Mutating a nanobody against a HigA antidote protein

The target is an addiction module antidote protein of the HigA family.

Target sequence: MDTPITPGEILLEEYLKPMGISQNAMARAIGVAPRAINEIVHAKRSITPQMSMRFGVFFGQSEDFWHGIQVECDFRTLRKEAKKITEHVLPAESLMVSEDK

Starting nanobody, numbered sequentially rather than by an antibody scheme: EVQLVESGGGLVQAGDSLRLSCTASGRTDDISYMAWFRQAPGKEREFVSVIMLIVGVGDYADSVRGRFSISADSAKNTVYLQMNSLKPEDTAVYYCAVFPSGVPTRRRKSGSGAHWGQGTQVTVSS

Predicted starting complex, target first:
Amino acid sequence: MDTPITPGEILLEEYLKPMGISQNAMARAIGVAPRAINEIVHAKRSITPQMSMRFGVFFGQSEDFWHGIQVECDFRTLRKEAKKITEHVLPAESLMVSEDK
Amino acid sequence: EVQLVESGGGLVQAGDSLRLSCTASGRTDDISYMAWFRQAPGKEREFVSVIMLIVGVGDYADSVRGRFSISADSAKNTVYLQMNSLKPEDTAVYYCAVFPSGVPTRRRKSGSGAHWGQGTQVTVSS
């Protein structure tokens, strides 16, 4: 398995399953549609700051903990493509007016 | 079994910084979280910070948020606690702890399910 871990995998395997909490029960407890939780679990939806706040209250964590997990997982995924993403990006200095060449 | 080696404690003045480290060895393949706790004289052990090793994301007790920073070198099974702007109230024995997966968050913050280090003394004089 070369696929980076996702926030949905962490949510399901580290939290919901060990705690015996269904996705539907979590959705009801935090006031969102069950689809929202299901799509996060299956990596079809990112954890937004608002959702991170809801997860924080629900799990007893800081409001930005889950958004931090999402950000880290996103960068791990994109680092596999970093050369392709940035190969044509110019540094800002190349657009500045130069007096000395 | 897992073995934890802590270092970096000491005597400093208010406003100073210290960096604690803790290295896990032995049976380390089951470790999902590494954490710091502390116990001040006459008080119960309290949660300070935790890091989820697989993603390197940490969380903090409110009393240290913004002043302490947790990080890990997962290749070395080592966690660090950078403690800045130290206050006399931070004086305590600091304990490294490790947790397997499947330990609920509130139980981890209470220390349940942890394997513990021996502790390192941090003393902050005014």

However plausible they look, the structures and binding effects described here are computed predictions, not measurements.

The first step makes two mutations in the nanobody, p.Ile54Asp and p.Arg106His. Ile54, in CDR2, rests against target Ile5 and hydrogen-bonds through its backbone to target Arg76, while Arg106, in CDR3, grazes target Gly60. The pair is predicted to weaken binding and is dropped. No reliable bound structure emerges. A charge beside a hydrophobic residue may be costly, but either mutation could be responsible.

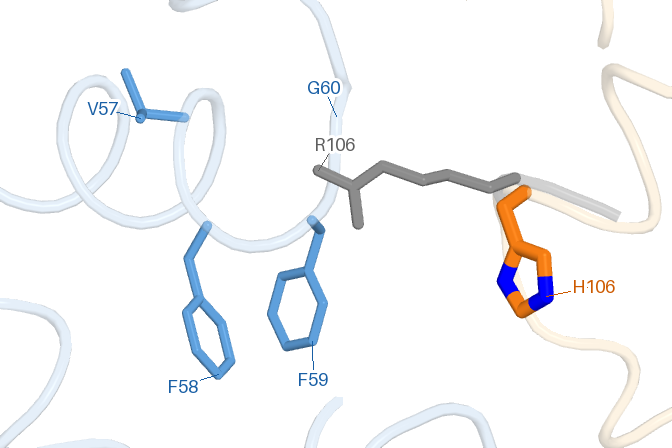
The p.Arg106His variant is laid onto the earlier pose, with the old side chain gray, the new one orange and target Val57, Phe58, Phe59 and Gly60 blue. Each close-up shows one of several predicted models, with close polar atoms joined by dashes; the discussion ignores those that don't recur across predictions.

Next come p.Val55Gln in CDR2 and p.Arg108Ile in CDR3. The backbone of Val55 also bonds to target Arg76, whereas Arg108 has no consistent partner. Predicted binding is reduced, so the starting sequence remains the working design. The variant cannot be placed with confidence, leaving no contacts to explain the result.

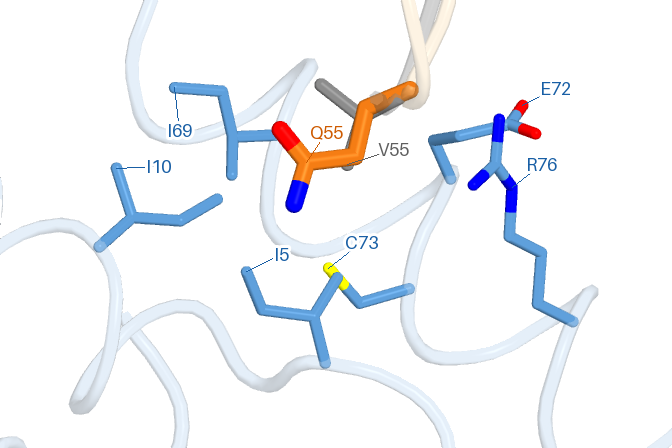
Overlaid on the earlier pose, p.Val55Gln appears with target Ile5, Ile10, Glu72 and Arg76.

Another step pairs p.Val55Glu, at that same backbone contact, with p.Lys109Leu, at a CDR3 position with no lasting hold on the target. This is expected to reduce affinity and is set aside. The pose is again uncertain. Any attraction between glutamate and target Arg76 may be outweighed by the hydrophobic residues and acidic Glu72 nearby on the target.

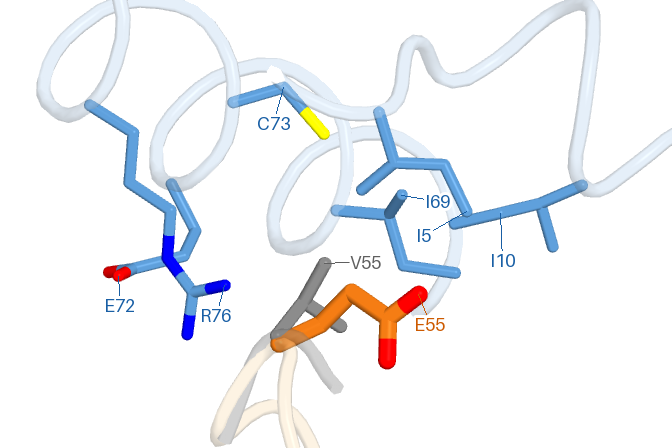
Target Ile10, Ile69, Glu72 and Arg76 surround p.Val55Glu, superimposed on the earlier pose.

In CDR1, p.Tyr33Gln replaces a tyrosine that hydrogen-bonds to target Tyr15. It is predicted to strengthen binding greatly and enters the working design. Gln33 only brushes that target tyrosine, so its contacts do not explain the gain. Perhaps removing the bulky ring lets the neighboring loops settle more comfortably.

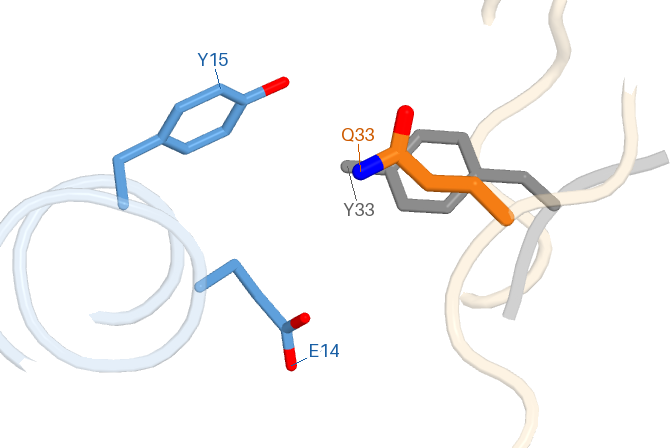
The p.Tyr33Gln site is shown beside target Glu14 and Tyr15.

The following step combines p.Val55His with p.Gly102Lys. Val55 now touches target Ile10 as well as bonding to target Arg76, and Gly102, in CDR3, shares a backbone-to-backbone hydrogen bond with target Glu14. The variant ranks far lower and is discarded. It has no dependable pose, possibly because larger, more polar side chains fit poorly where the two proteins come close.

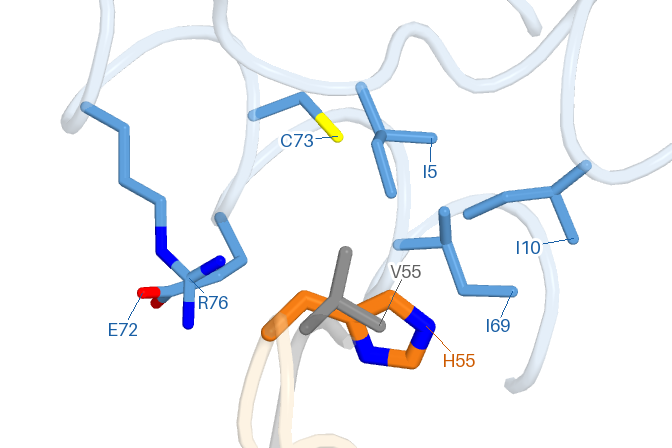
Here p.Val55His is drawn with target Ile5, Ile10, Glu72 and Arg76.

Two neighbors then change together, through p.Ile54Trp and p.Val55Gln. Both original residues lean on target Ile10 and bond through their backbones to target Arg76, and Ile54 also meets target Ile5. Predicted binding is sharply reduced, and neither mutation is kept. No trustworthy complex results. A bulky indole and a polar amide may be poor substitutes for compact aliphatic groups on this patch.

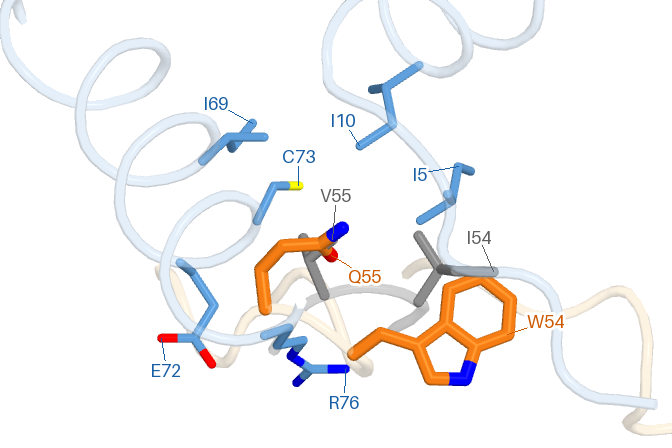
Both p.Ile54Trp and p.Val55Gln appear near target Ile5, Ile10, Ile69 and Arg76.

With p.Thr105Val, a hydroxyl becomes a methyl at a CDR3 position lacking any regular target contact. Predicted binding is essentially unchanged, so threonine stays. The valine finds no partner either, which probably explains the indifference. A hydrogen bond appears between nanobody framework Arg65 and target Ser62, without evident benefit.

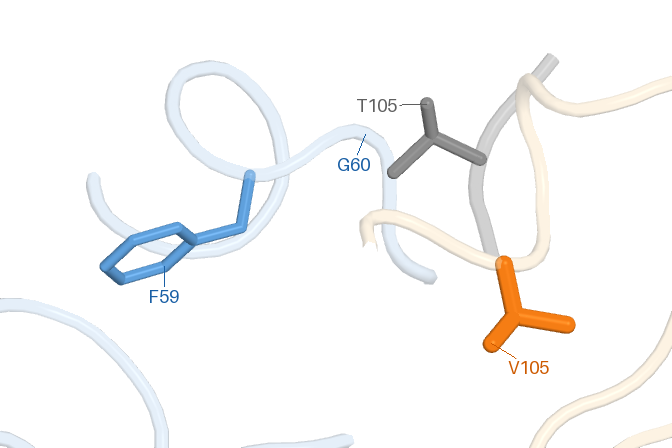
Target Phe59 and Gly60 are shown alongside p.Thr105Val.

The next mutations are p.Met52Leu and p.Pro104Ile. Met52, in CDR2, lies against target Ile10 and Tyr15, while Pro104, in CDR3, makes no persistent contact. Together they are expected to enhance affinity, and both are carried forward. Leu52 keeps the contact with target Ile10, and Ile104 remains unengaged. Elsewhere, nanobody Val55 settles against target Arg76, Arg65 bonds to target Ser62, and the Arg106 backbone bonds to that of target Gly60. The less flexible leucine may seat CDR2 better, although this step cannot divide the credit.

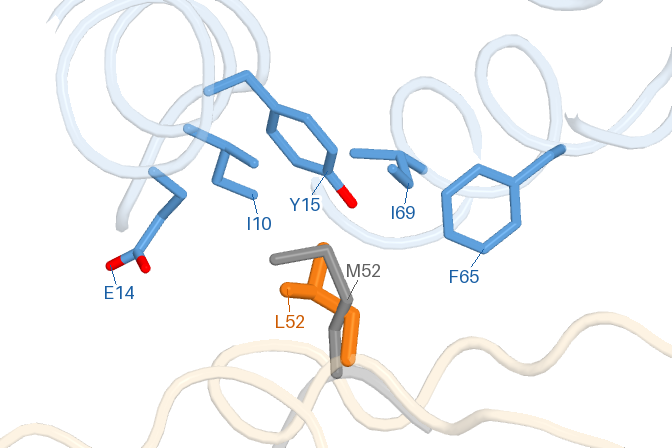
The view of p.Met52Leu includes target Ile10, Tyr15, Phe65 and Ile69.

Then p.Ser32Met and p.Gly102Arg enlarge two small residues. Ser32, in CDR1, skims target Glu14, and Gly102 lightly meets target Glu14, Tyr15 and Pro18. The pair ranks lower and is left behind. Met32 makes fuller contact with target Glu14, but Arg102 finds no stable partner and nanobody Ile54 loses target Ile10. The added bulk may ease CDR2 away from its hydrophobic patch.

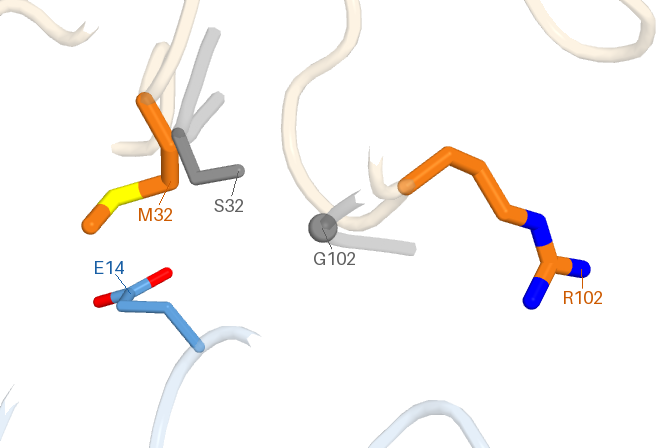
Target Glu14 is drawn with p.Ser32Met and p.Gly102Arg.

In CDR2, p.Asp59Asn turns a carboxylate into an amide. Asp59 hydrogen-bonds to both the backbone and side chain of target Ser62, and sits against that serine and target Phe65. The mutation is predicted to weaken binding severely, so aspartate is retained. Asn59 keeps only target Phe65, and the pose shifts. Leu52 trades target Ile10 for target Phe65, Val55 no longer nestles against target Arg76, and Arg106 loses its bond to target Gly60. Aspartate accepts hydrogen bonds through two charged oxygens, an anchor that asparagine apparently cannot reproduce despite its similar shape.

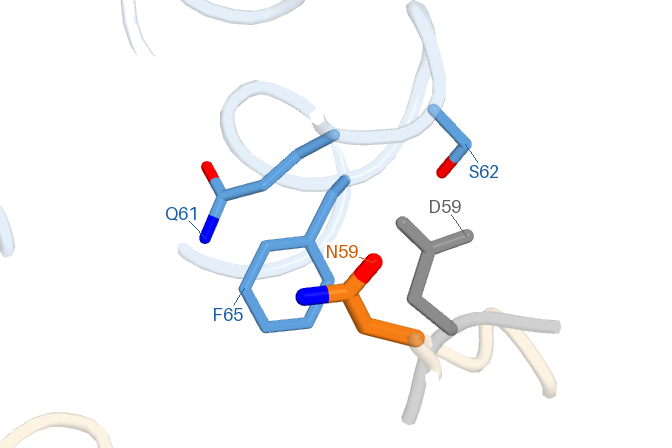
Around p.Asp59Asn are target Gln61, Ser62 and Phe65.

The step after that introduces p.Ser32Leu and p.Gly58Met. Ser32 has only a glancing contact with target Glu14, as does Gly58, in CDR2, with target Phe65. Predicted binding is much reduced, and the working design stands. Leu32 now meets target Arg76, while Met58 just reaches target Ser62 and Phe65. Nanobody Ile54 loses target Ile10, Val55 its bond to target Arg76, and Val57 its contact with target Glu72. One or both larger side chains seem to displace CDR2.

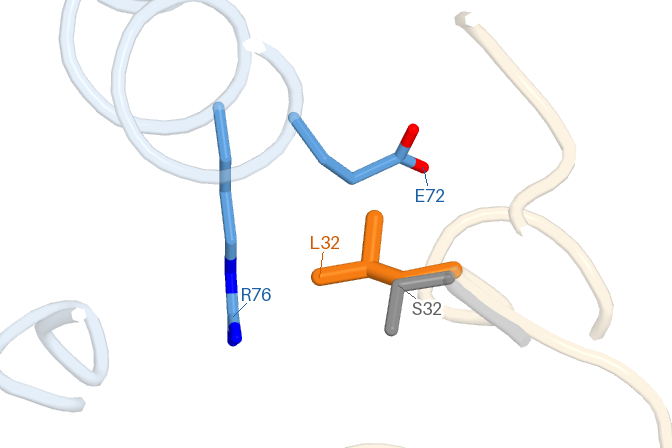
With the old binder laid onto the new pose, p.Ser32Leu appears by target Glu72 and Arg76.

In CDR3, p.Ser101Tyr replaces a serine resting on target Pro18. It is expected to reduce affinity substantially and is not adopted. The nanobody takes a different pose, with Tyr101 against target Arg76, suggesting that the original site has no room for the ring.

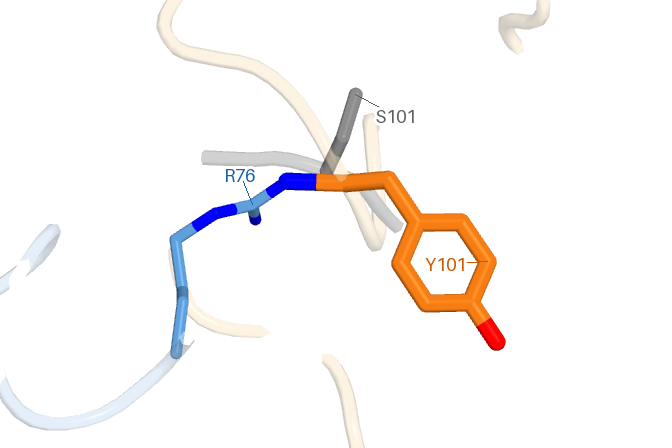
Target Arg76 and p.Ser101Tyr are shown with the old binder aligned to the new pose.

A single mutation, p.Val55Ser, follows. The valine touches target Ile10 and Arg76 and bonds to the latter through its backbone. Serine ranks lower and is passed over. In a different pose, it contacts target Gly68 and Val71, and its backbone bonds to target Glu72. The hydrophobic side chain probably helps hold the backbone where target Arg76 can reach it.

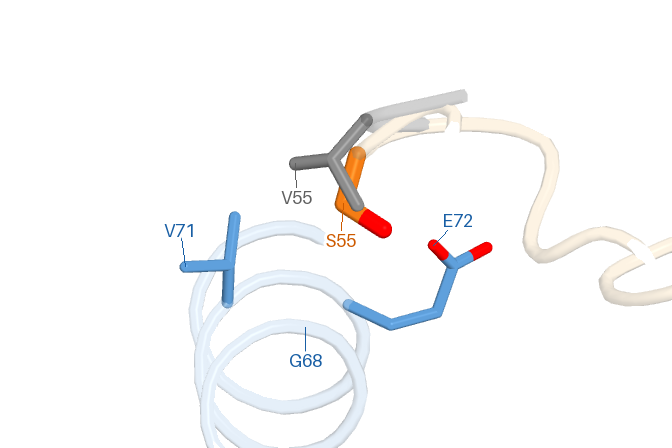
Target Gly68, Val71 and Glu72 flank p.Val55Ser, with the old binder overlaid on the new pose.

Next, p.Val55Thr alters the same valine, and p.Gly58Ser adds a side chain where glycine grazes target Phe65. The combination is predicted to weaken binding markedly and is dropped. The pose changes here too, with Thr55 against target Val71 and the Ser58 backbone bonded to target Ser62. Threonine mimics valine's shape, so its polarity may be the problem, though losing the glycine could matter as much.

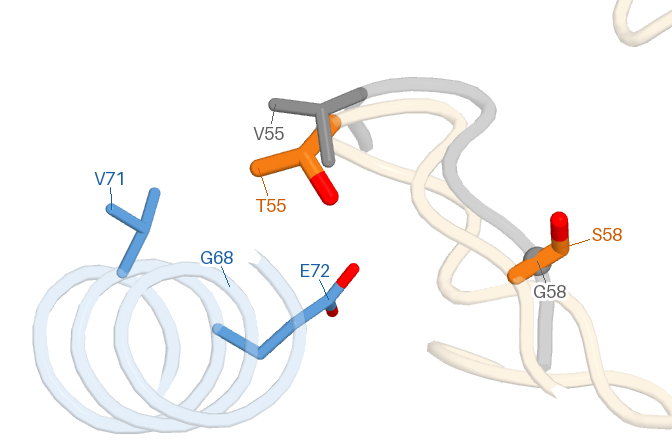
The old binder is laid onto the new pose to show p.Val55Thr and p.Gly58Ser with target Gly68, Val71 and Glu72.

The reversion p.Ile104Pro comes with p.Ser112Asp, both at CDR3 positions without a sustained target contact. Predicted binding is about the same, and the working design is kept. Pro104 faintly touches target Phe59, Asp112 stays unengaged, and the backbone bond from Arg106 to target Gly60 disappears at no apparent cost. This hints that Leu52 supplied the earlier paired gain, though the additional mutation clouds the comparison.

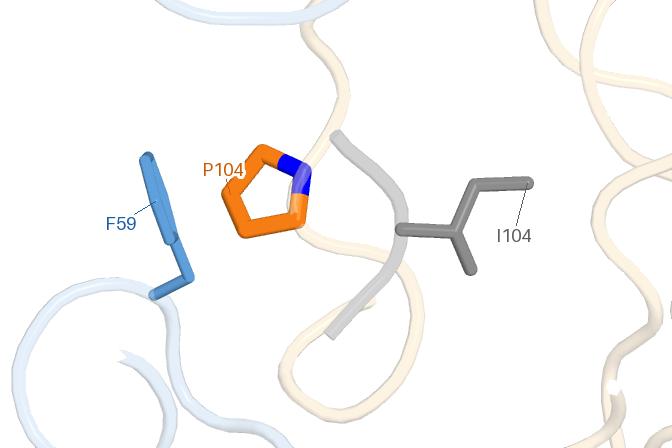
Target Phe59 is shown next to p.Ile104Pro.

Now p.Val55His is made alone, replacing the valine that sits against target Ile10 and Arg76. It ranks far lower and is rejected. No convincing pose is found, but the loss belongs to histidine, whose polar ring is probably a poor match for this snug hydrophobic site.

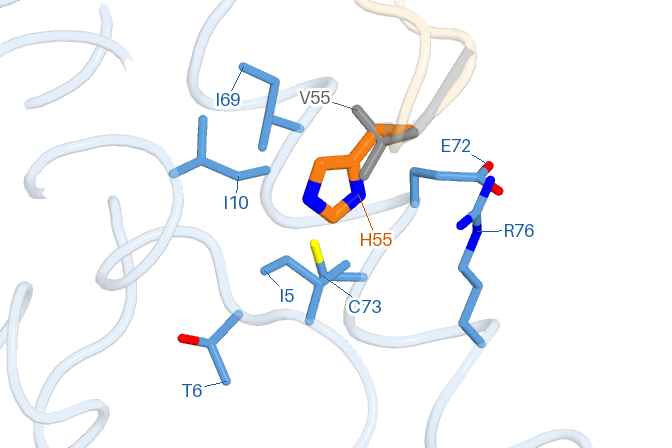
Placed on the earlier pose, p.Val55His is seen among target Ile5, Ile10, Glu72 and Arg76.

Another step joins p.Asp30Ser with p.Thr105Pro. Asp30, in CDR1, has no stable target partner, while Thr105 by now lies against target Phe59 and Gly60. Predicted binding is greatly improved, and both enter the working design. Neither new residue holds a steady contact, but nanobody Ile104 gains target Tyr15 and Phe59, and Leu52 moves from target Ile10 to target Phe65. Val55 gives up its packing against target Arg76, and Arg106 its backbone bond to target Gly60. Proline may stiffen CDR3 in a shape that presents Ile104 to the aromatic rings, although removing the charge at position 30 could also contribute.

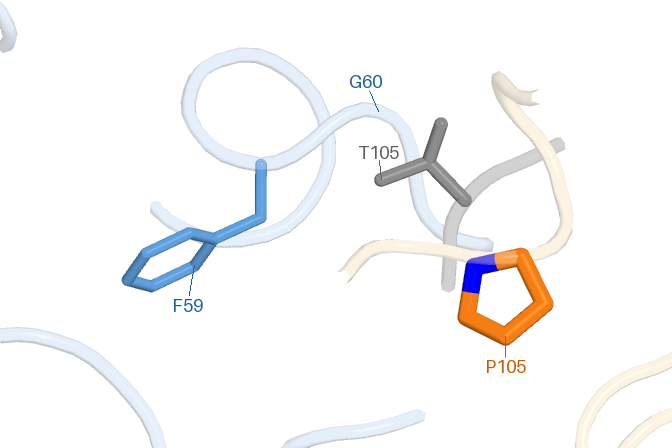
The p.Thr105Pro site appears with target Phe59 and Gly60.

This is the best design overall, ranking far higher than the start and having a confidently predicted interface. It carries p.Asp30Ser, p.Tyr33Gln, p.Met52Leu, p.Pro104Ile and p.Thr105Pro.

Final sequence: EVQLVESGGGLVQAGDSLRLSCTASGRTDSISQMAWFRQAPGKEREFVSVILLIVGVGDYADSVRGRFSISADSAKNTVYLQMNSLKPEDTAVYYCAVFPSGVIPRRRKSGSGAHWGQGTQVTVSS

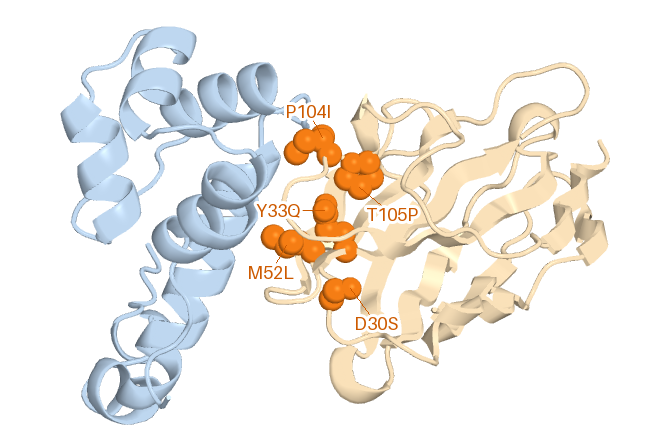
The whole final complex shows the target in pale blue, the binder in pale orange and side chains that differ from the start as orange spheres.

Against this target, the predictions favor compact hydrophobic side chains in CDR2. Nanobody Leu52, Ile54, Val55 and Val57 cover a surface formed by target Ile5, Ile10, Phe65, Gly68, Ile69 and Glu72, while the backbones of Ile54 and Val55 bond to target Arg76. They also favor aspartate at nanobody position 59 to anchor target Ser62. Framework Arg65 bonds to the same serine and forms a salt bridge with target Asp64.

In CDR3, the favored arrangement has small residues at 101 and 102 beside target Glu14 and Pro18, and a hydrophobic Ile104, followed by proline, against target Tyr15, Phe59 and Gln61. Nanobody Arg106 and Arg107 line the target stretch from Gly60 to Ser62. In CDR1, a small Ser32 bonds to target Glu14, and glutamine is preferred to tyrosine at 33.

The clearest things to avoid in the binder, by these predictions, are polar residues at 55, asparagine at 59 and a large ring at 101. Charge or bulk at 54 and larger residues at 32, 58 and 102 also look unfavorable, though that evidence comes only from paired mutations.